# Tuning a nanobody against a bacterial DUF3471 domain

The target, a bacterial DUF3471 domain-containing protein: LPTYAGTYDSAYWGPATISATESGLILTIGPARREYPLRHWEGDTFAFDPSGENAPPGSVSSARFADGTLTIDYFDENGLGTFTRGN

The starting nanobody: QVQLVETGGGLVQAGGSLRLSCVASGGSISDYIVGWFRQAPGKERDFVAGIREDPDNAYYQDSVKGRFTISRDNAKNTVYLQMNSLKPEDTAVYYCKADDFYFNRGGRPYSVWGRGTLVTVSS

Backbone model:
């Protein structure tokens, strides 16, 4: 929960922020700082719905925490989807 | 609907220089992250360099750092890759990619690839 909170950086994609709230973890990412609630999946792996209003139902991305990193499947097509705790 | 065309590839001797251009049309790339990738024969497409919307935010694969420089000129809707001190290992087809950060199409960042330009570095 709070252990995952923080700012994780990708030199390619920019910062991703994980916030702990009363309703769970929130991923904030992108220049517009859009927010995506995380649902727990298994262990240190969470899921969120990257889809917007027009996306197909059931669109899901993983978000996996490991040793100061956050890997987001949605951004990982070219191997660039691992964000590292920056501070 | 942004379209990308790479230019500037060719044959060059080791130690030489080339400048690649990624020219966009059909829309502005000023709000996109733009990356250069390369694919040598028989290998996977590998990241080379990237530049975010803010041109001061450039990122390089270790093997090209100090030799290659990525830059953008939004007025010309173009991203450049200046390649200096070229080595035979740099021989590849070079592709540019523009990534839109937002989830506009079915759960993936919107991205566009160019068709590639061949760079051959001879000894």
């Amino acid at each position: 929960l709070p252990t995952y909170a923080g700012t994780y950086d990708s030199a390619y994609w920019g910062p991703a922020t994980i916030s702990a709230t009363e309703s769970g973890l929130i991923l904030t990412i992108g220049p517009a700082r859009r927010e995506y609630p995380l649902r727990h999946w298994e262990g240190d792996t969470f899921a969120f719905d990257p889809s917007g209003e027009n996306a197909p139902p059931g669109s899901v991305s993983s978000a996996r925490f490991a040793d100061g990193t956050l890997t987001i499947d949605y951004f990982d097509e070219n191997g660039l989807g691992t964000f590292t705790r920056g501070n | 609907q942004v379209q990308l065309v790479e230019t500037g590839g060719g044959l060059v001797q080791a130690g030489g220089s080339l400048r690649l251009s990624c020219v966009a049309s059909g829309g502005s790339i000023s709000d996109y992250i733009v990356g250069w990738f390369r694919q040598a024969p028989g290998k996977e497409r590998d990241f080379v360099a990237g530049i975010r919307e803010d041109p001061d935010n450039a990122y390089y694969q270790d093997s090209v750092k100090g030799r290659f420089t990525i830059s953008r000129d939004n007025a010309k809707n173009t991203v450049y890759l200046q390649m200096n001190s070229l080595k035979p290992e740099d021989t590849a087809v070079y592709y540019c990619k523009a990534d839109d950060f937002y989830f506009n199409r079915g759960g993936r960042p919107y991205s566009v690839w160019g068709r590639g330009t061949l760079v051959t570095v001879s000894s």

The site is mostly loops. The target's aromatic Y12, W13, Y74 and F75 form its center, with P31 and A32 on one flank and N78 and L80 on another. Numbering is sequential along each chain, with no antibody scheme. All structures and outcomes here are computed from modelled complexes, not measured.

## 1. Positions 102, 104, 105 and 109

The substitutions, all in CDR3, are Y to E at position 102, N to S at 104, R to P at 105 and P to L at 109. Binder Y102 touches target P31, A32 and R34, and binder P109 rests against target W13, Y74 and F75. The other two have no lasting contacts.

This design outperforms the start in silico and becomes the incumbent. Binder L109 keeps the aromatic neighbors and adds a backbone hydrogen bond to target Y74, while the other new residues stay unengaged. Leucine has a backbone NH that proline lacks, which may help, but no substitution is isolated.

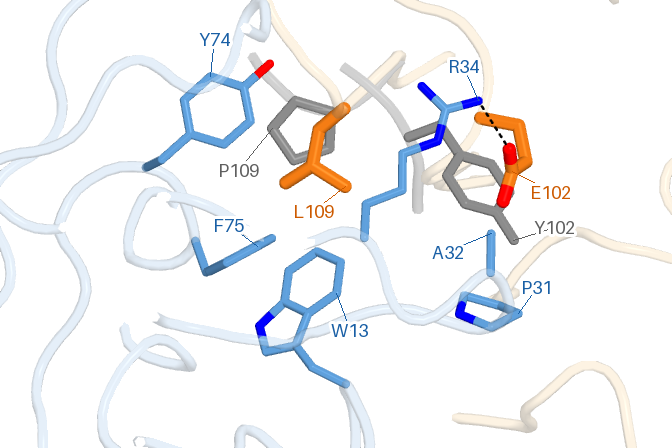
Y to E at position 102 and P to L at 109 near target W13, P31, Y74 and F75, with old side chains gray, new ones orange and target residues blue. These views use one predicted model apiece and draw its polar contacts as dashes; some don't hold up in repeat predictions, and the text doesn't count them.

## 2. Position 53

Next is E to Y at position 53 in CDR2, where the glutamate only grazes target P31.

The design is predicted to bind more tightly and is carried forward. Binder Y53 lies against that proline, and binder R52 gains contact with target W13. An aromatic face probably suits the proline ring better than a carboxylate does.

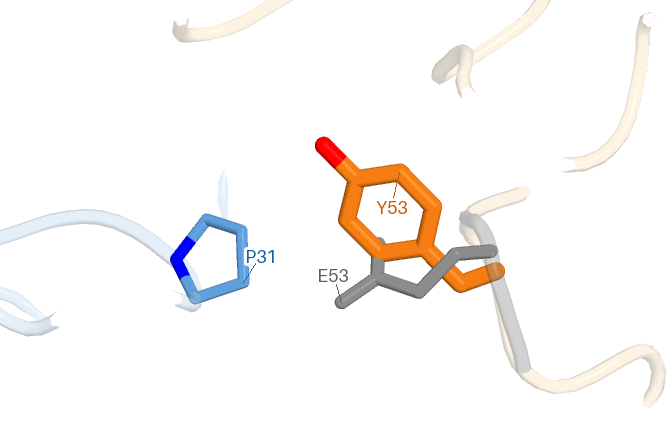
E to Y at position 53, beside target P31.

## 3. Positions 34, 52, 99 and 107

This design combines V to Y at position 34, R to K at 52, D to L at 99 and G to H at 107. Binder V34 brushes target Y12, R52 spans target A11 to G14, D99 hydrogen-bonds to target Y12, and G107 makes a backbone hydrogen bond to target Y74.

It is far less likely to bind, by the model, and is dropped. No reliable complex emerges. Disturbed hydrogen bonds or crowding could be responsible.

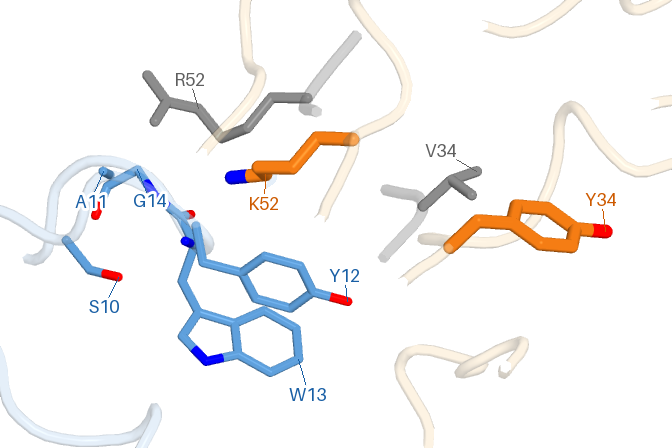
R to K at position 52 and V to Y at 34, with target S10 through G14.

## 4. Positions 101 and 108

Here we have F to P at position 101 and R to K at 108. Binder F101 touches target W13, I29, G30, P31 and F75, while R108 skims target Y74.

The pair is computed to be favorable, giving a new incumbent. Binder P101 retains only target W13 and P31, but K108 forms a backbone hydrogen bond to target Y74, and E102 settles along target G30 to A32. Proline may help shape CDR3, though either substitution could be responsible.

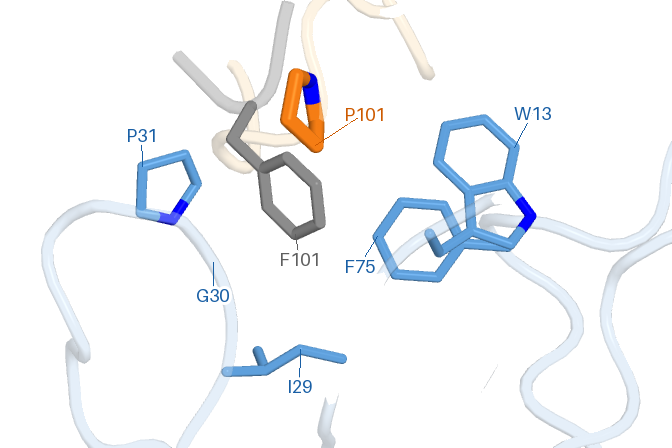
F to P at position 101, with target W13, I29, G30, P31 and F75.

## 5. Positions 33, 35, 53 and 59

The substitutions are I to M at position 33, G to T at 35, Y to F at 53 and Y to N at 59. Binder I33 contacts target Y12 and W13, and G35's backbone hydrogen-bonds to that tyrosine. Binder Y53 and Y59 touch target P31 and A11, respectively.

The design underperforms badly in silico, so the incumbent stays. The model finds no convincing placement. A branched threonine might crowd target Y12, but that is untested alone.

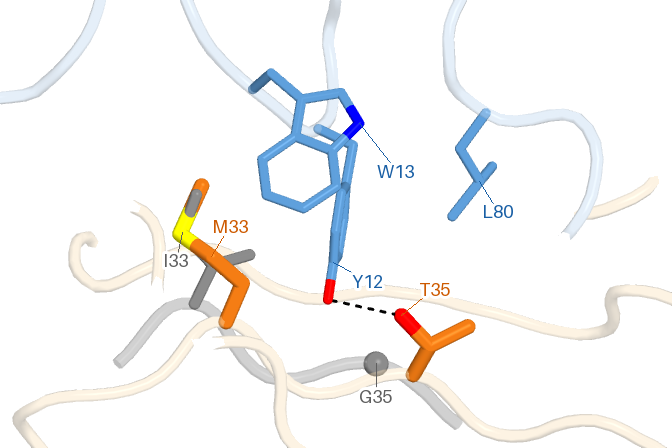
I to M at position 33 and G to T at 35, near target Y12, W13 and L80.

## 6. Position 107

The single substitution is G to E at position 107. In the incumbent, this glycine's backbone hydrogen-bonds to target S51.

Weaker binding is predicted, and glycine stays. The glutamate finds no stable partner, and binder F103 loses target L27 and I29. Charge, size or reduced backbone freedom could each explain the result.

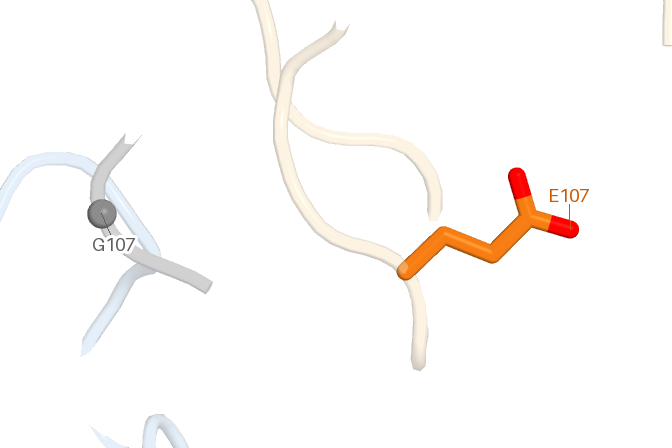
G to E at position 107, with the old binder laid onto the new pose and no target residue close enough to draw.

## 7. Position 107

G to S at position 107 puts a small, uncharged side chain on the same link to target S51.

This is predicted to be deleterious and is discarded. Serine also loses the hydrogen bond, and a new salt bridge from binder K97 to target E77 does not compensate. The loop probably needs a backbone shape or close approach that glycine allows.

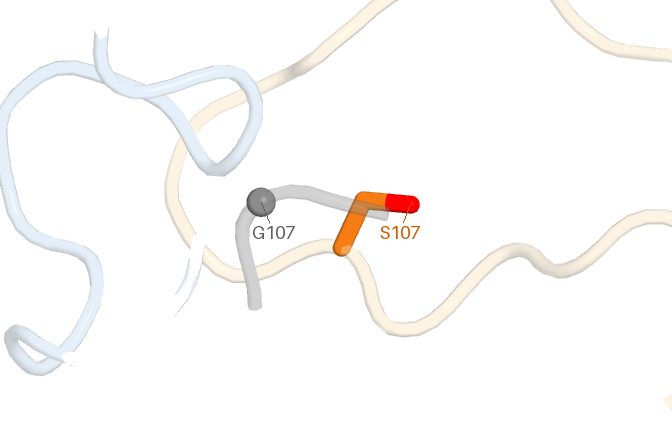
G to S at position 107, with the old binder overlaid on the new pose and no target residue within drawing range.

## 8. Positions 99 and 104

This design pairs D to T at position 99 with S to T at 104. Binder D99 hydrogen-bonds to target Y12 and touches W13, while S104's backbone bonds to target S51 and Y74.

The predicted effect is neutral, leaving the incumbent in place. Those hydrogen bonds disappear, but binder K97 pairs with target E77 and binder G106 bonds to target S59. The gains may offset the losses.

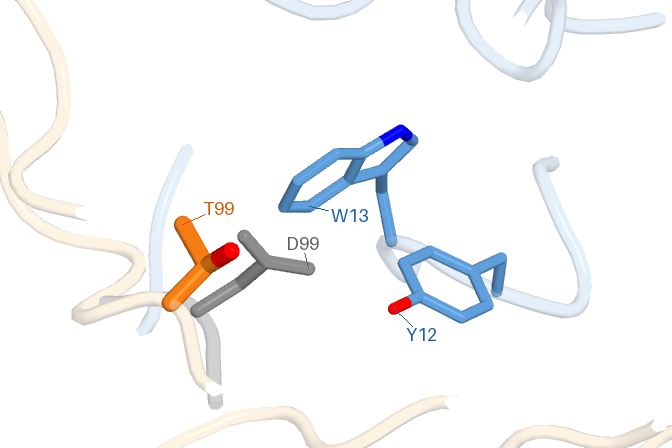
D to T at position 99, with target Y12 and W13.

## 9. Positions 50, 53, 104 and 106

Here the substitutions are G to Y at position 50, Y to R at 53, S to P at 104 and G to F at 106. Binder G50 grazes target Y12, and G106 grazes target S51 and S59. Binder Y53 covers target P31, and S104 bonds to target S51 and Y74.

The combination is computed to be strongly unfavorable and is dropped. With no trustworthy complex, the cause is uncertain. Rings may not fit where the glycines sit, and proline removes a backbone donor.

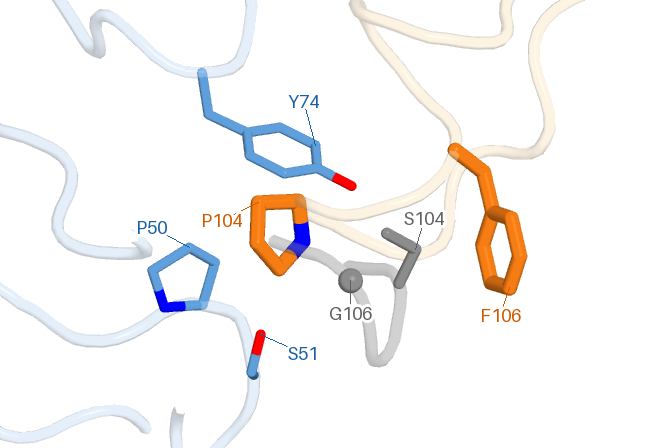
S to P at position 104 and G to F at 106, laid onto the earlier pose near target P50, S51 and Y74.

## 10. Position 59

Y to E at position 59 replaces a ring resting on target A11.

Predicted binding is about the same, and tyrosine stays. The glutamate still touches target A11 and adds a hydrogen bond to target Y12's backbone, so a ring seems optional here.

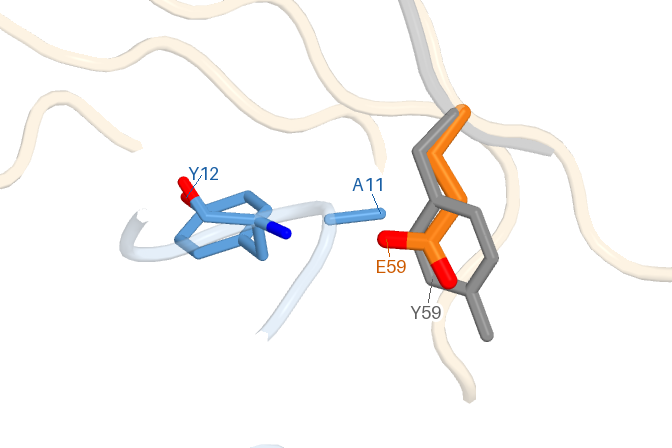
Y to E at position 59, with target A11 and Y12.

## 11. Positions 101 and 107

P to L at position 101 comes with G to L at 107. Binder P101 touches target W13 and P31, and G107 bonds to target S51.

The design underperforms the incumbent in silico and is set aside. Binder L101 contacts target W13, G30 and F75, while L107 only brushes target S51. Losing glycine could be explanation enough, so the effect of leucine at 101 remains unclear.

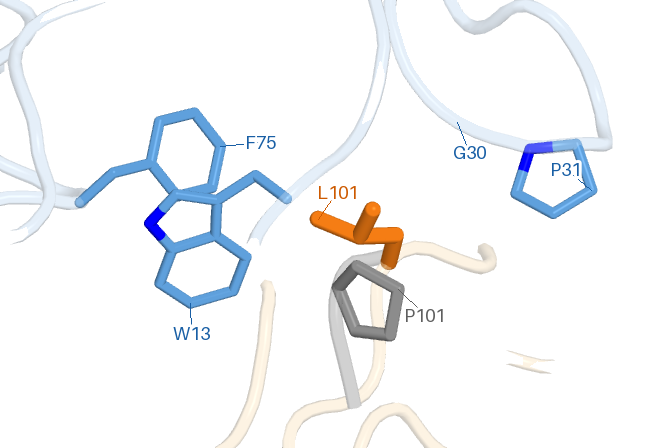
P to L at position 101, with target W13, G30, P31 and F75.

## 12. Position 108

The substitution is K to S at position 108, whose backbone hydrogen-bonds to target Y74.

The model finds little difference, and lysine is retained. Serine loses that bond and binder F103 loses target L27 and I29, but binder E102 gains a salt bridge to target R34. The lysine appears dispensable.

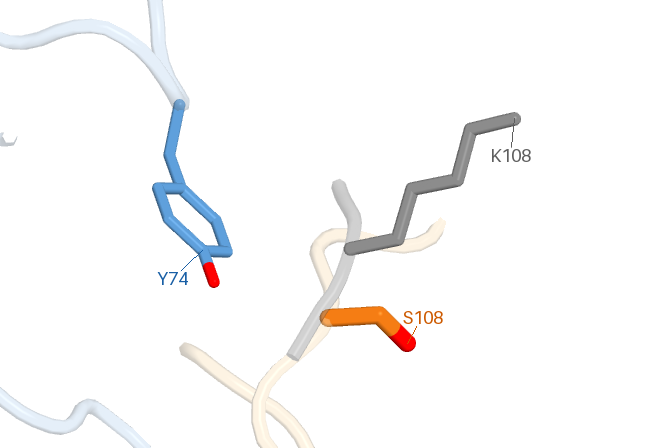
K to S at position 108, beside target Y74.

## 13. Position 107

G to Y at position 107 places an aromatic ring at the backbone link to target S51.

The design is less likely to bind, by the model, and is not kept. Tyrosine reaches target S59 but gives up the hydrogen bond. As with glutamate and serine, the likely cost is a changed loop shape.

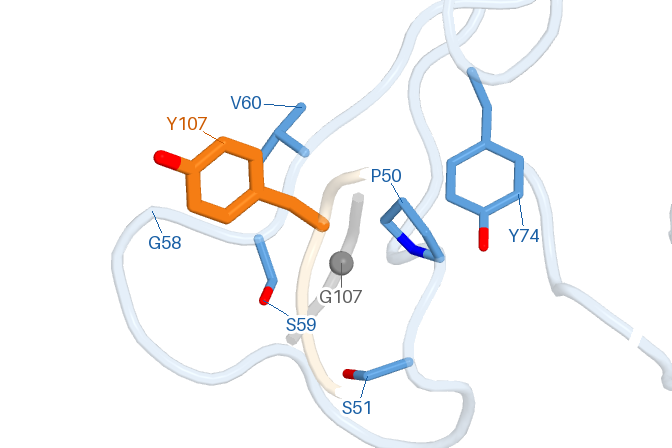
G to Y at position 107, near target P50, S51, S59 and Y74.

## 14. Positions 52, 59, 104 and 106

This design has R to K at position 52, Y to W at 59, S to Y at 104 and G to V at 106. Binder R52 hydrogen-bonds to the backbone of target S10 and A11, and Y59 touches that alanine. Binder S104 bonds to target S51 and Y74, with G106 just reaching target S51 and S59.

Much weaker binding is predicted, with no dependable pose, and the incumbent stands. Lysine may not reproduce arginine's hydrogen bonds, but here, as in design 3, it arrives with bulky companions.

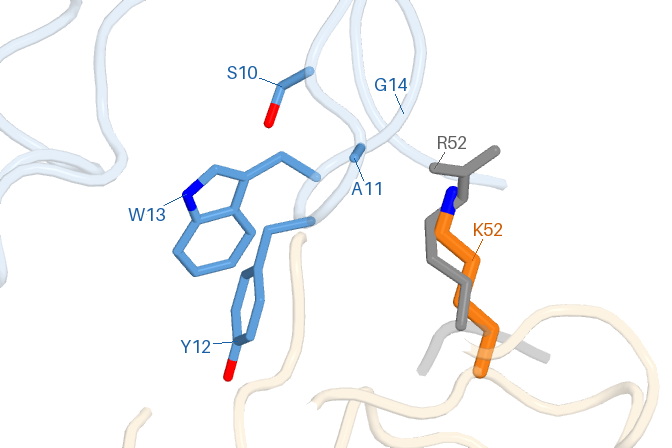
R to K at position 52, with target S10 through G14.

## 15. Positions 35, 59, 104 and 109

The substitutions are G to N at position 35, Y to T at 59, S to N at 104 and L to Y at 109. Binder G35 bonds to target Y12, Y59 touches target A11, S104 bonds to target S51 and Y74, and L109 nestles against target W13, Y74 and F75.

The set is predicted to be highly deleterious and is discarded. Binder N35 and N104 still hydrogen-bond to the same partners, but T59 disengages and Y109 loses target F75. In the framework, binder F37 loses target N78 and L80, and binder F47 loses target Y12. Added bulk may be levering the framework away.

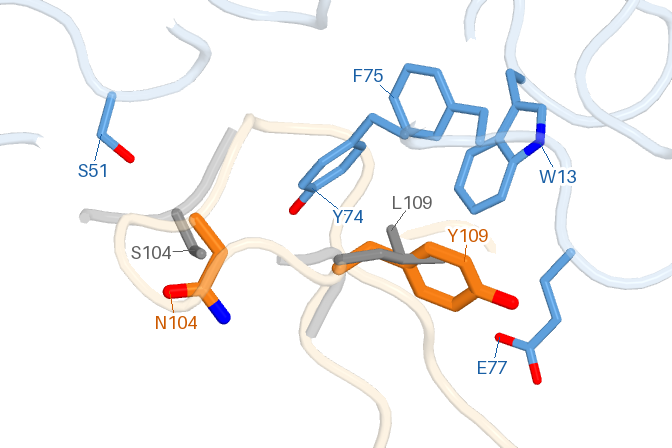
L to Y at position 109 and S to N at 104, with target W13, S51, Y74, F75 and E77.

## 16. Position 102

E to W at position 102 replaces a residue lying along target G30 to A32 and hydrogen-bonding to the alanine's backbone.

The design performs about equally in silico, so glutamate stays. Tryptophan contacts target I29, G30, P31 and F75 and makes a backbone hydrogen bond to target R34, while binder F103 loses target L27 and I29. It seems to trade contacts with its neighbor.

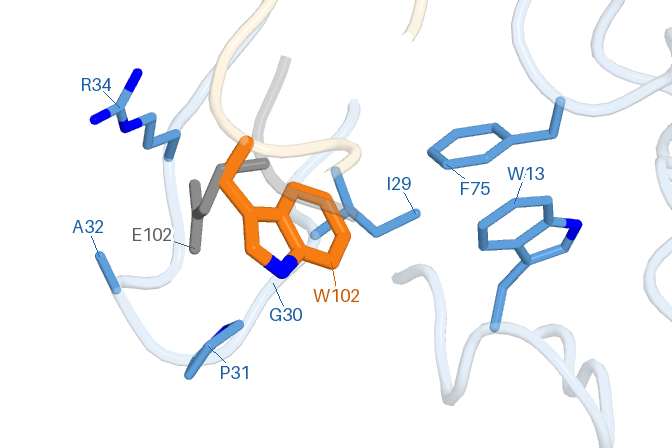
E to W at position 102, with target W13, I29 through A32, R34 and F75.

## The best design and what the target favors

Design 4 is the best overall, carrying the substitutions of designs 1, 2 and 4. It far outperforms the start in silico, with a confidently predicted interface.

Its sequence: QVQLVETGGGLVQAGGSLRLSCVASGGSISDYIVGWFRQAPGKERDFVAGIRYDPDNAYYQDSVKGRFTISRDNAKNTVYLQMNSLKPEDTAVYYCKADDPEFSPGGKLYSVWGRGTLVTVSS

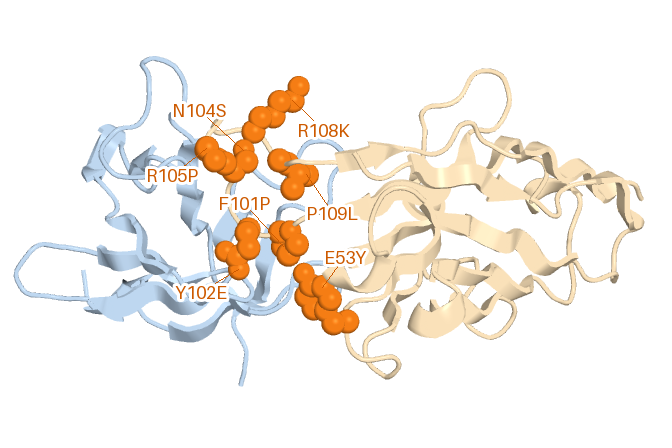
The whole final complex, with the target pale blue, the binder pale orange and side chains that differ from the start as orange spheres.

The predictions favor hydrophobic cover for the target's aromatics. Binder I33 and P101 meet target W13, L109 meets target W13, Y74 and F75, and F103 fills a pocket including target L27, I29, Y36 and F48. Framework F37 and F47 cover target L80. Binder R52 supplies hydrogen bonds to the target backbone at S10 and A11.

The clearest single-position preferences are tyrosine at binder position 53, against target P31, and glycine at 107, where CDR3's backbone meets target S51. Binder positions 59, 102 and 108 tolerate quite different side chains. The predictions argue against replacing binder G107 and, less certainly because those substitutions came in groups, against replacing R52 or enlarging G35, G50 and G106.